Engineer: The target is an OmpR/PhoB-type domain-containing protein from Sphingomonadales.

Target sequence: MNAGATALGVPAATVQLHVADLTLDLIFRRASRAGRRVLLHPREWDVLVYFAWNRNRPITAAELRRHVWEQDHDPKTNSVAVHISRLRDAVDRDFDQPLIHTIRRGSRLNFYLFTDQPQVLEAWGNA

Starting binder: NALLLEKLNLFEQIIQVALKNPKYIDKSAEKLMKYQFSLIDPETGRKLYKEYKKAKEAGDEEGAKKVYRKALRKIREAKRKLQ

The predicted pose of the binder on its target:
């Protein structure tokens, strides 16, 4: 019985994003993977929603700063990478199919990729 | 086109919830408002975000709802063109 959604007059399953076995409830800001609740801090939630919304294409750290942190400058801090590391631990660590991919050019970060599709990973993963 | 339609459907649903009770998704709608209108019309999106921010700073709840209603109309127009 889902009393929370009924009490608020919004069905529990009306606004969800799905990527493979990942489900994002955009009303209650809840994530689950293969039915298992994924606990996220607010910033990691925002990044995950952005990844799912913009899946299957390259996403740079600068893009994340602009749209999730709402910053237009290029700060010298590495806070995006810290949040991605935490998000990867929460979303991918215990599952066979990773969804979050870090693509490097040499030793330098090139972009992130959020995808469950092998053809997308092959197309962009060798960059 | 399928991915764009999916995004427009989800954005529409978020706005409909916000119109009924803004407290549920105000943070999420606020973050998405600025960026999701680029899926339809980037100039319109920037204009609506400015109107929204101005209403919020003035405490104008009805003005903020008007922005939500404008956004809903534009999303529905964009969906019709995809069909």
């Amino acid at each position: 019985m889902n009393a929370g959604a009924t009490a608020l007059g919004v069905p529990a399953a009306t606004v969800q994003l799905h990527v493979a076995d990942l489900t994002l409830d955009l009303i209650f800001r809840r994530a689950s993977r293969a039915g298992r609740r994924v606990l996220l801090h607010p910033r990691e939630w925002d990044v995950l929603v952005y990844f799912a919304w913009n899946r299957n294409r390259p996403i740079t750290a600068a893009e994340l700063r602009r749209h999730v942190w709402e910053q237009d400058h290029d700060p010298k801090t590495n806070s995006v990478a810290v949040h991605i590391s935490r998000l990867r631990d929460a979303v991918d660590r215990d599952f066979d199919q990773p969804l979050i991919h870090t693509i490097r050019r040499g030793s330098r970060l090139n972009f992130y990729l959020f995808t469950d599709q092998p053809q997308v990973l092959e197309a962009w993963g060798n960059a | 086109n399928a991915l764009l339609l999916e995004k427009l459907n989800l954005f529409e649903q978020i706005i409909q919830v916000a119109l009924k009770n803004p407290k549920y998704i105000d943070k999420s709608a606020e973050k998405l408002m600025k960026y999701q209108f680029s899926l339809i019309d980037p100039e319109t999106g920037r204009k609506l975000y400015k109107e929204y921010k101005k209403a919020k700073e003035a405490g104008d709840e009805e003005g903020a709802k008007k922005v939500y209603r404008k956004a809903l109309r534009k999303i529905r127009e964009a969906k019709r063109k995809l069909q």

Analyst: Every structure and binding outcome here is a prediction, with no measurement behind it.

Engineer: Binder E6, in helix 1, forms a salt bridge with target R55. Does E6→Q damage binding?

Analyst: It doesn't; predicted binding is stable. Q6 hydrogen-bonds to R55, so a neutral partner apparently suffices. The starting binder remains the best design so far.

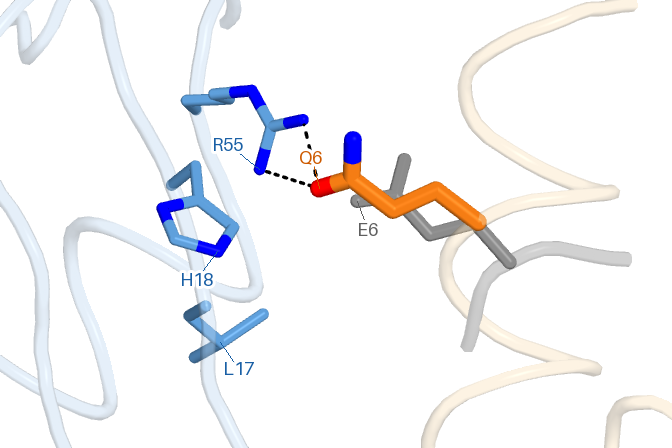
E6→Q near target L17, H18 and R55, with the old side chain gray, the new one orange and target residues blue. Dashes in these pictures mark polar contacts in a single prediction; the text follows the consensus of the predictions, so the two can differ.

Engineer: Binder K7 lies against target W53 and hydrogen-bonds to its backbone, L39 grazes W53, and Y49 has no steady contact. Are K7→W, L39→V and Y49→F together bad news?

Analyst: Yes, predicted binding suffers, and the mutant has no reliable placement. Losing the backbone bond may contribute, but no substitution can be singled out.

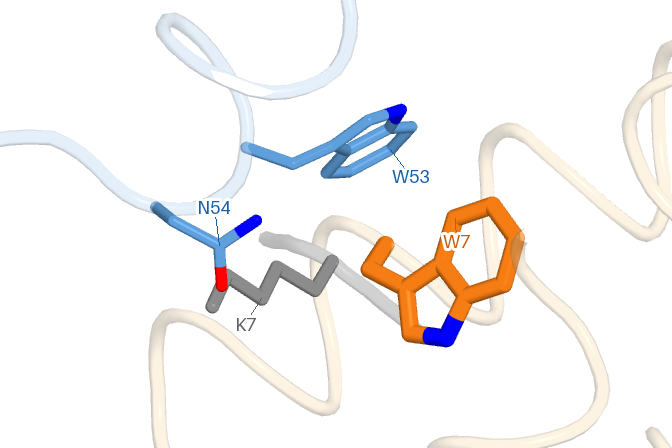
K7→W beside target W53 and N54.

Engineer: Rank L39→M alone, at that glancing contact with target W53, against the best design so far.

Analyst: They look equivalent in the predictions. M39 rests against target Y50 without evident benefit, so leucine stays.

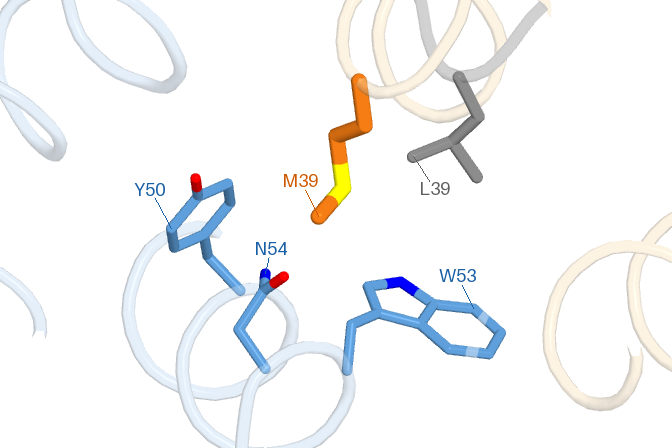
L39→M near target Y50, W53 and N54, with the old binder overlaid on the new pose.

Engineer: Binder Y35, in helix 2, touches target H67 and hydrogen-bonds to its backbone. Would Y35→H beat the best design so far?

Analyst: Probably not; they're predicted to be even. H35 keeps the contact without the bond, suggesting that bond is dispensable.

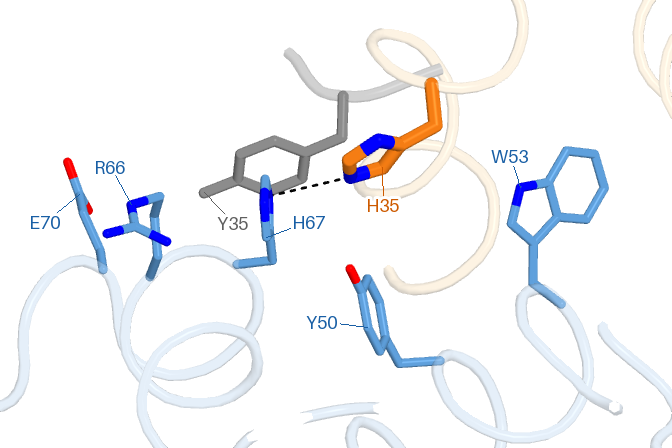
Y35→H among target Y50, W53 and H67.

Engineer: Does Y35→E, putting an acid at that same contact with target H67, hurt binding?

Analyst: It doesn't; modelled binding holds steady. E35 meets target Y50 and hydrogen-bonds to W53 and H67, while binder D26 gains a hydrogen bond to target W45. These may just offset losing the ring. Tyrosine stays.

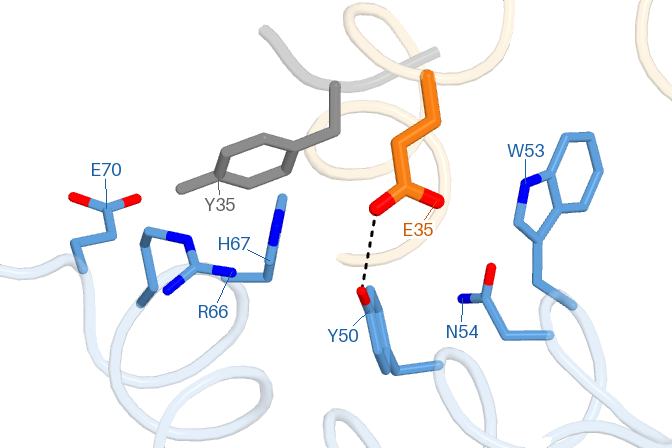
Y35→E among target Y50, W53 and H67.

Engineer: Binder I14, in helix 1, sits against target V15. Is I14→F bad news?

Analyst: No, predicted binding rises sharply, making this the best design so far. F14 lies on target L26 and I27, where the larger ring probably covers hydrophobic surface better. Binder S28, K31 and L32 also gain packing against target R29, V68 and L26, respectively, while binder Y35 loses its packing with H67.

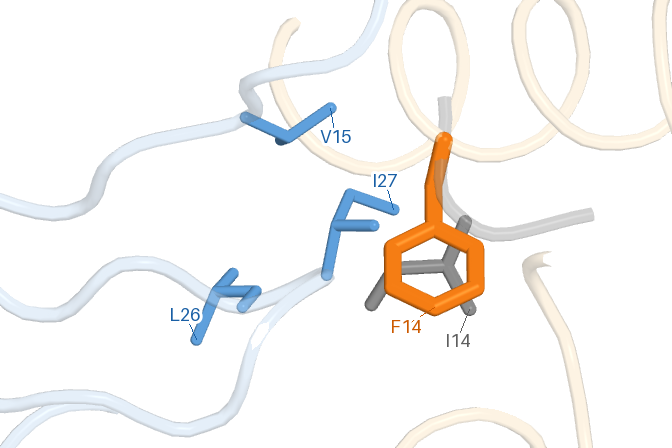
I14→F beside target V15, L26 and I27.

Engineer: Binder E6 pairs with target R55, and binder Q13 touches target V15. Which binds more strongly, a mutant with E6→D and Q13→F or the best design so far?

Analyst: The best design so far, by a wide predicted margin. The mutant finds no convincing pose. Aspartate may fall short of R55, or phenylalanine may crowd V15; their effects can't be separated.

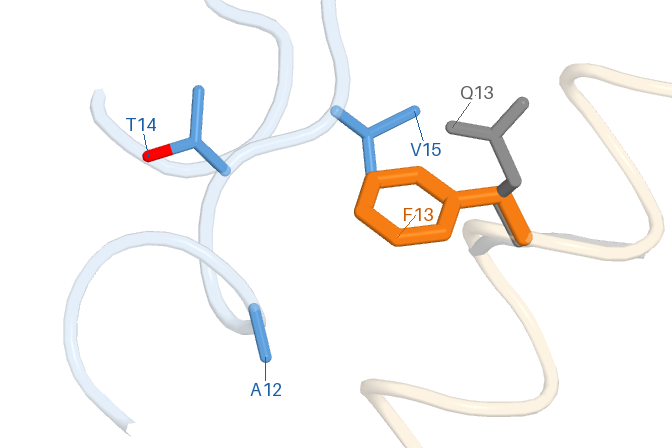
Q13→F near target A12, T14 and V15, with the mutant overlaid on the earlier pose.

Engineer: Binder K7 holds target W53. Binder K31, in helix 2, touches target D46, V68 and E70, bonds to V68's backbone, and sits near positively charged R43. Would K7→Q with K31→P come out ahead?

Analyst: Most likely, yes. Predicted binding improves, and both carry forward. Q7 keeps the packing and backbone bond at W53, while P31 touches target Q71. Removing repulsion with R43 may help, though neither substitution is assessed alone.

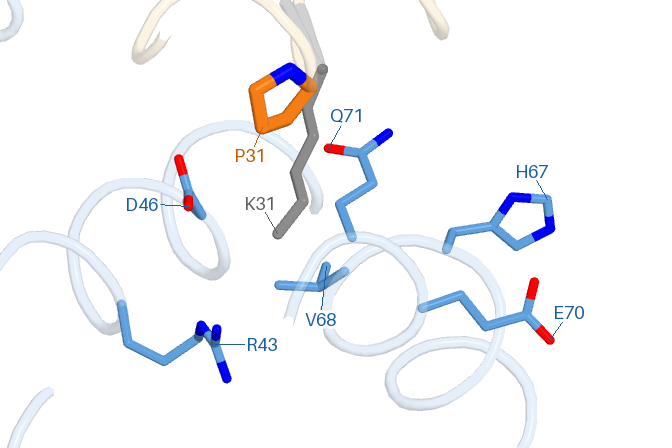
K31→P among target R43, D46, V68, E70 and Q71.

Engineer: Binder Q7 now supplies that packing and backbone bond at target W53. Does Q7→T damage binding?

Analyst: It does; predicted binding suffers badly. T7 makes no lasting contact, and the binder sits differently. Short, branched threonine probably can't reach where lysine and glutamine do.

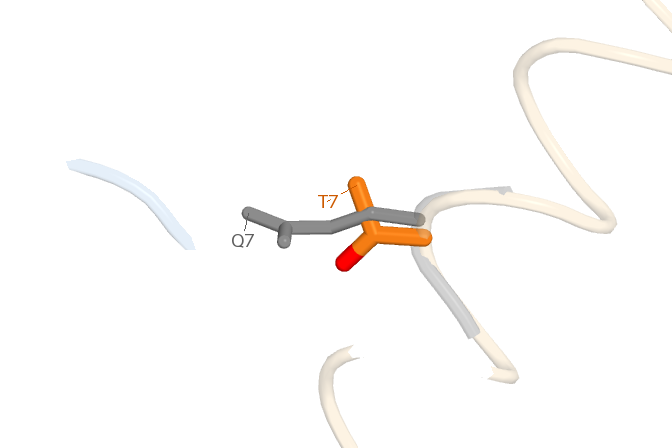
Q7→T, with the old binder overlaid on the new pose and no target residue near enough to draw.

Engineer: Binder S28, in helix 2, touches and hydrogen-bonds to target R29. Is S28→G bad news?

Analyst: Yes, modelled binding drops steeply, with no dependable pose. Glycine removes the hydroxyl and may also loosen the helix.

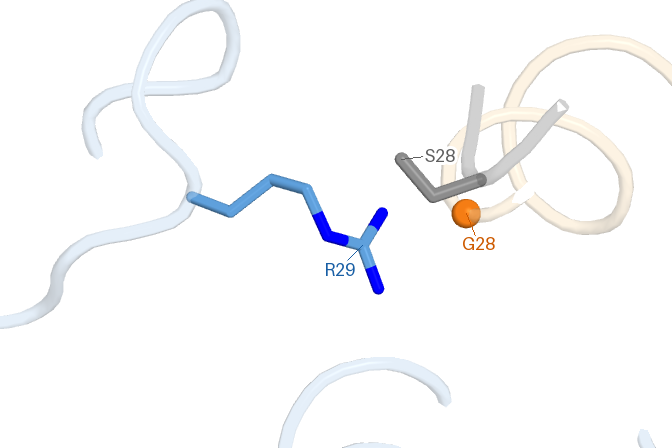
S28→G beside target R29.

Engineer: Binder Y24, in a loop, rests on target I27 and F28. How does Y24→L rank against the best design so far?

Analyst: The mutant is predicted to be far weaker and can't be placed reliably. Leucine is hydrophobic too, so the patch may need tyrosine's broad ring or its hydroxyl.

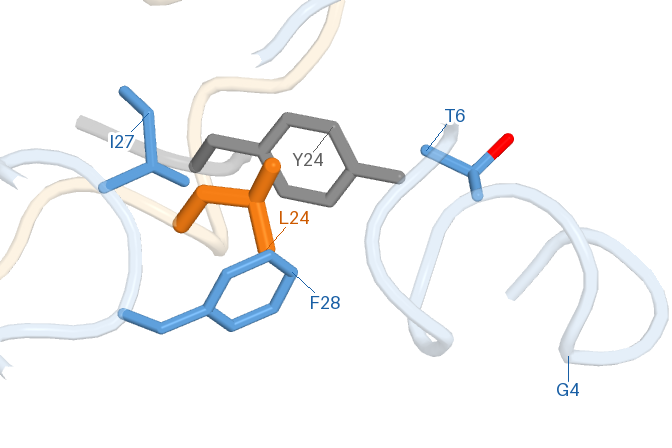
Y24→L near target G4, T6, I27 and F28.

Engineer: Binder loop residue I25 brushes target I27, and binder L39 now leans on target W53. Would I25→L with L39→Y do better?

Analyst: Probably not; it's expected to fall far short. No clear pose emerges. Tyrosine could crowd W53, or leucine could reshape the loop, but the cause is unresolved.

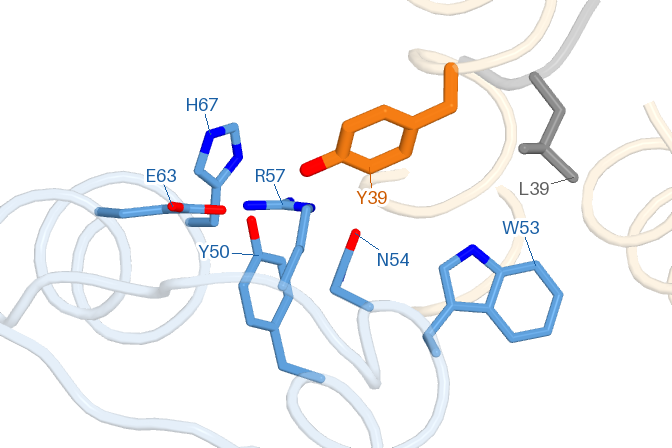
L39→Y near target Y50, W53 and N54, with the mutant overlaid on the earlier pose.

Engineer: Binder S28 bonds to target R29, while binder Y35 contacts target Y50, W53 and the H67 backbone. Do S28→D and Y35→D together harm binding?

Analyst: They do, severely, in the prediction, leaving the placement uncertain. Burying short, charged side chains may be costly, even with R29 nearby, though either substitution could be responsible.

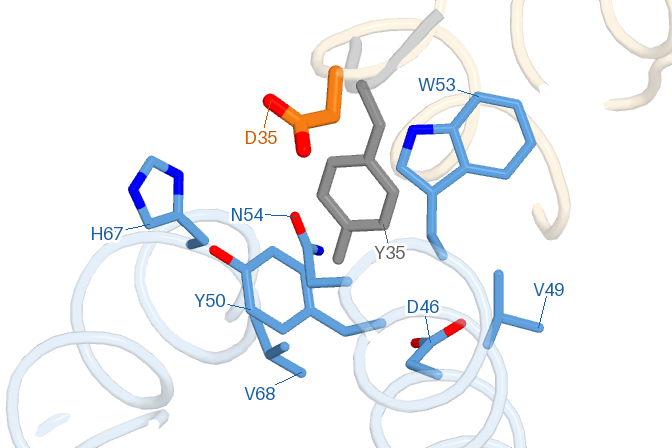
Y35→D near target D46, Y50, W53 and H67, with the mutant overlaid on the earlier pose.

Engineer: Binder E6 still makes its salt bridge to target R55. Is E6→K bad news?

Analyst: Yes, predicted binding falls a long way, without a trustworthy pose. Since neutral glutamine is tolerated in the starting binder, repulsion from R55 is a likelier cause than simply losing the salt bridge.

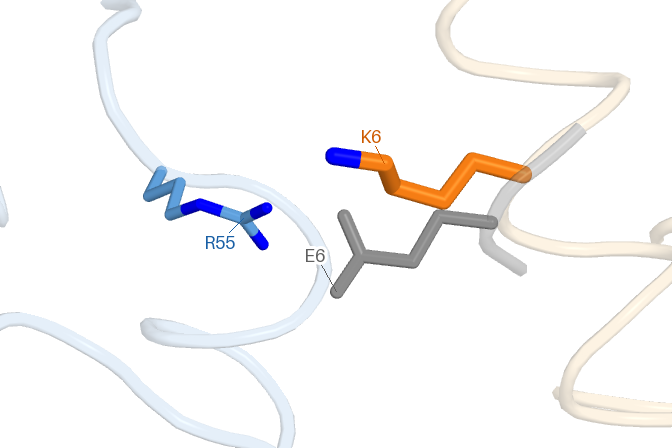
E6→K beside target R55.

Engineer: Binder L32, in helix 2, nestles against target L26 and W53. Which is stronger, L32→M or the best design so far?

Analyst: The best design so far is predicted to bind much more strongly. M32 keeps both contacts and adds target V49, and binder Y35 gains a hydrogen bond to target N54. The contacts don't explain the loss.

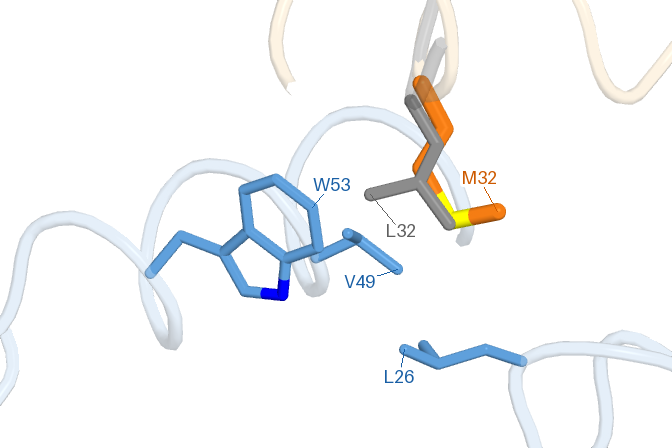
L32→M among target L26, V49 and W53.

Engineer: Binder F11 in helix 1 and A29 in helix 2 lack steady target contacts, while Y35 meets target Y50, W53 and the H67 backbone. Would F11→I, A29→H and Y35→L together beat the best design so far?

Analyst: Most likely, yes. Predicted binding improves, and all three carry forward. I11 reaches W53, and H29 touches target R29 and hydrogen-bonds to the backbone of target I27. L35 keeps Y50 and W53 without the H67 bond, while binder L32 loses W53. The added contacts plausibly help, but credit belongs to the set.

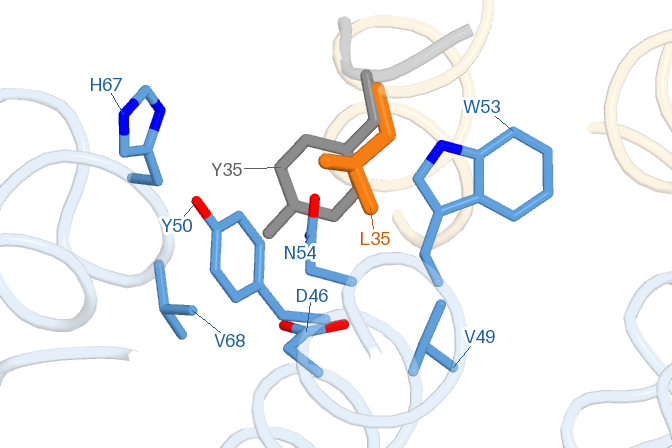
Y35→L among target Y50, W53 and H67.

Engineer: Binder E6 pairs with target R55, binder L35 covers target Y50 and W53, and binder L39 also meets W53. Do E6→M, L35→D and L39→I together damage binding?

Analyst: They do; predicted binding suffers greatly. The pose changes: M6 touches target Q119, D35 forms a salt bridge with target R105, and I39 skims target A127. Losing R55's partner while putting charge against aromatic rings may disfavor the original site.

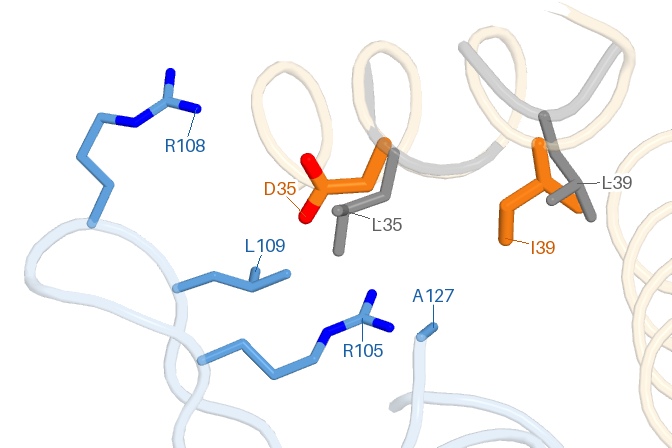
L35→D and L39→I near target R105, R108, L109 and A127, with the old binder overlaid on the new pose.

Engineer: Which design is best overall?

Analyst: The one carrying K7→Q, F11→I, I14→F, A29→H, K31→P and Y35→L. It is predicted to bind far better than the start, with a confidently modelled interface.

Final sequence: NALLLEQLNLIEQFIQVALKNPKYIDKSHEPLMKLQFSLIDPETGRKLYKEYKKAKEAGDEEGAKKVYRKALRKIREAKRKLQ

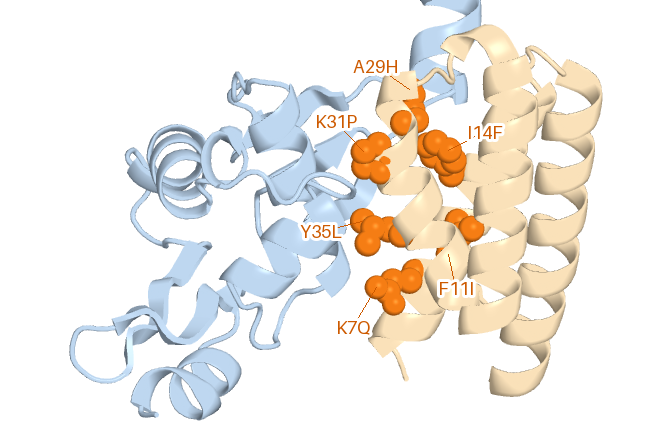
The final complex, with the target pale blue, the binder pale orange and side chains that differ from the start as orange spheres.

Engineer: What does this target want from a binder?

Analyst: The predictions favor covering two hydrophobic patches. Target L26, I27 and F28 suit aromatic side chains at binder positions 14 and 24, with F14 the clearest single gain. Around target Y50 and W53, they favor aliphatic packing from binder L10, I11, L35 and L39, although 35 and 39 tolerate some variety in the starting design.

Around those patches, they favor an acid or amide at binder position 6 facing target R55, a long hydrogen-bond donor at 7 for the W53 backbone, and serine at 28 beside target R29. Binder I11, H29 and P31 have support only in combinations.

They argue against positive charge at binder position 6, threonine at 7, leucine at 24, glycine at 28 and methionine at 32, despite its extra contacts. Aspartate at 35 is also suspect, though it appears only alongside other substitutions.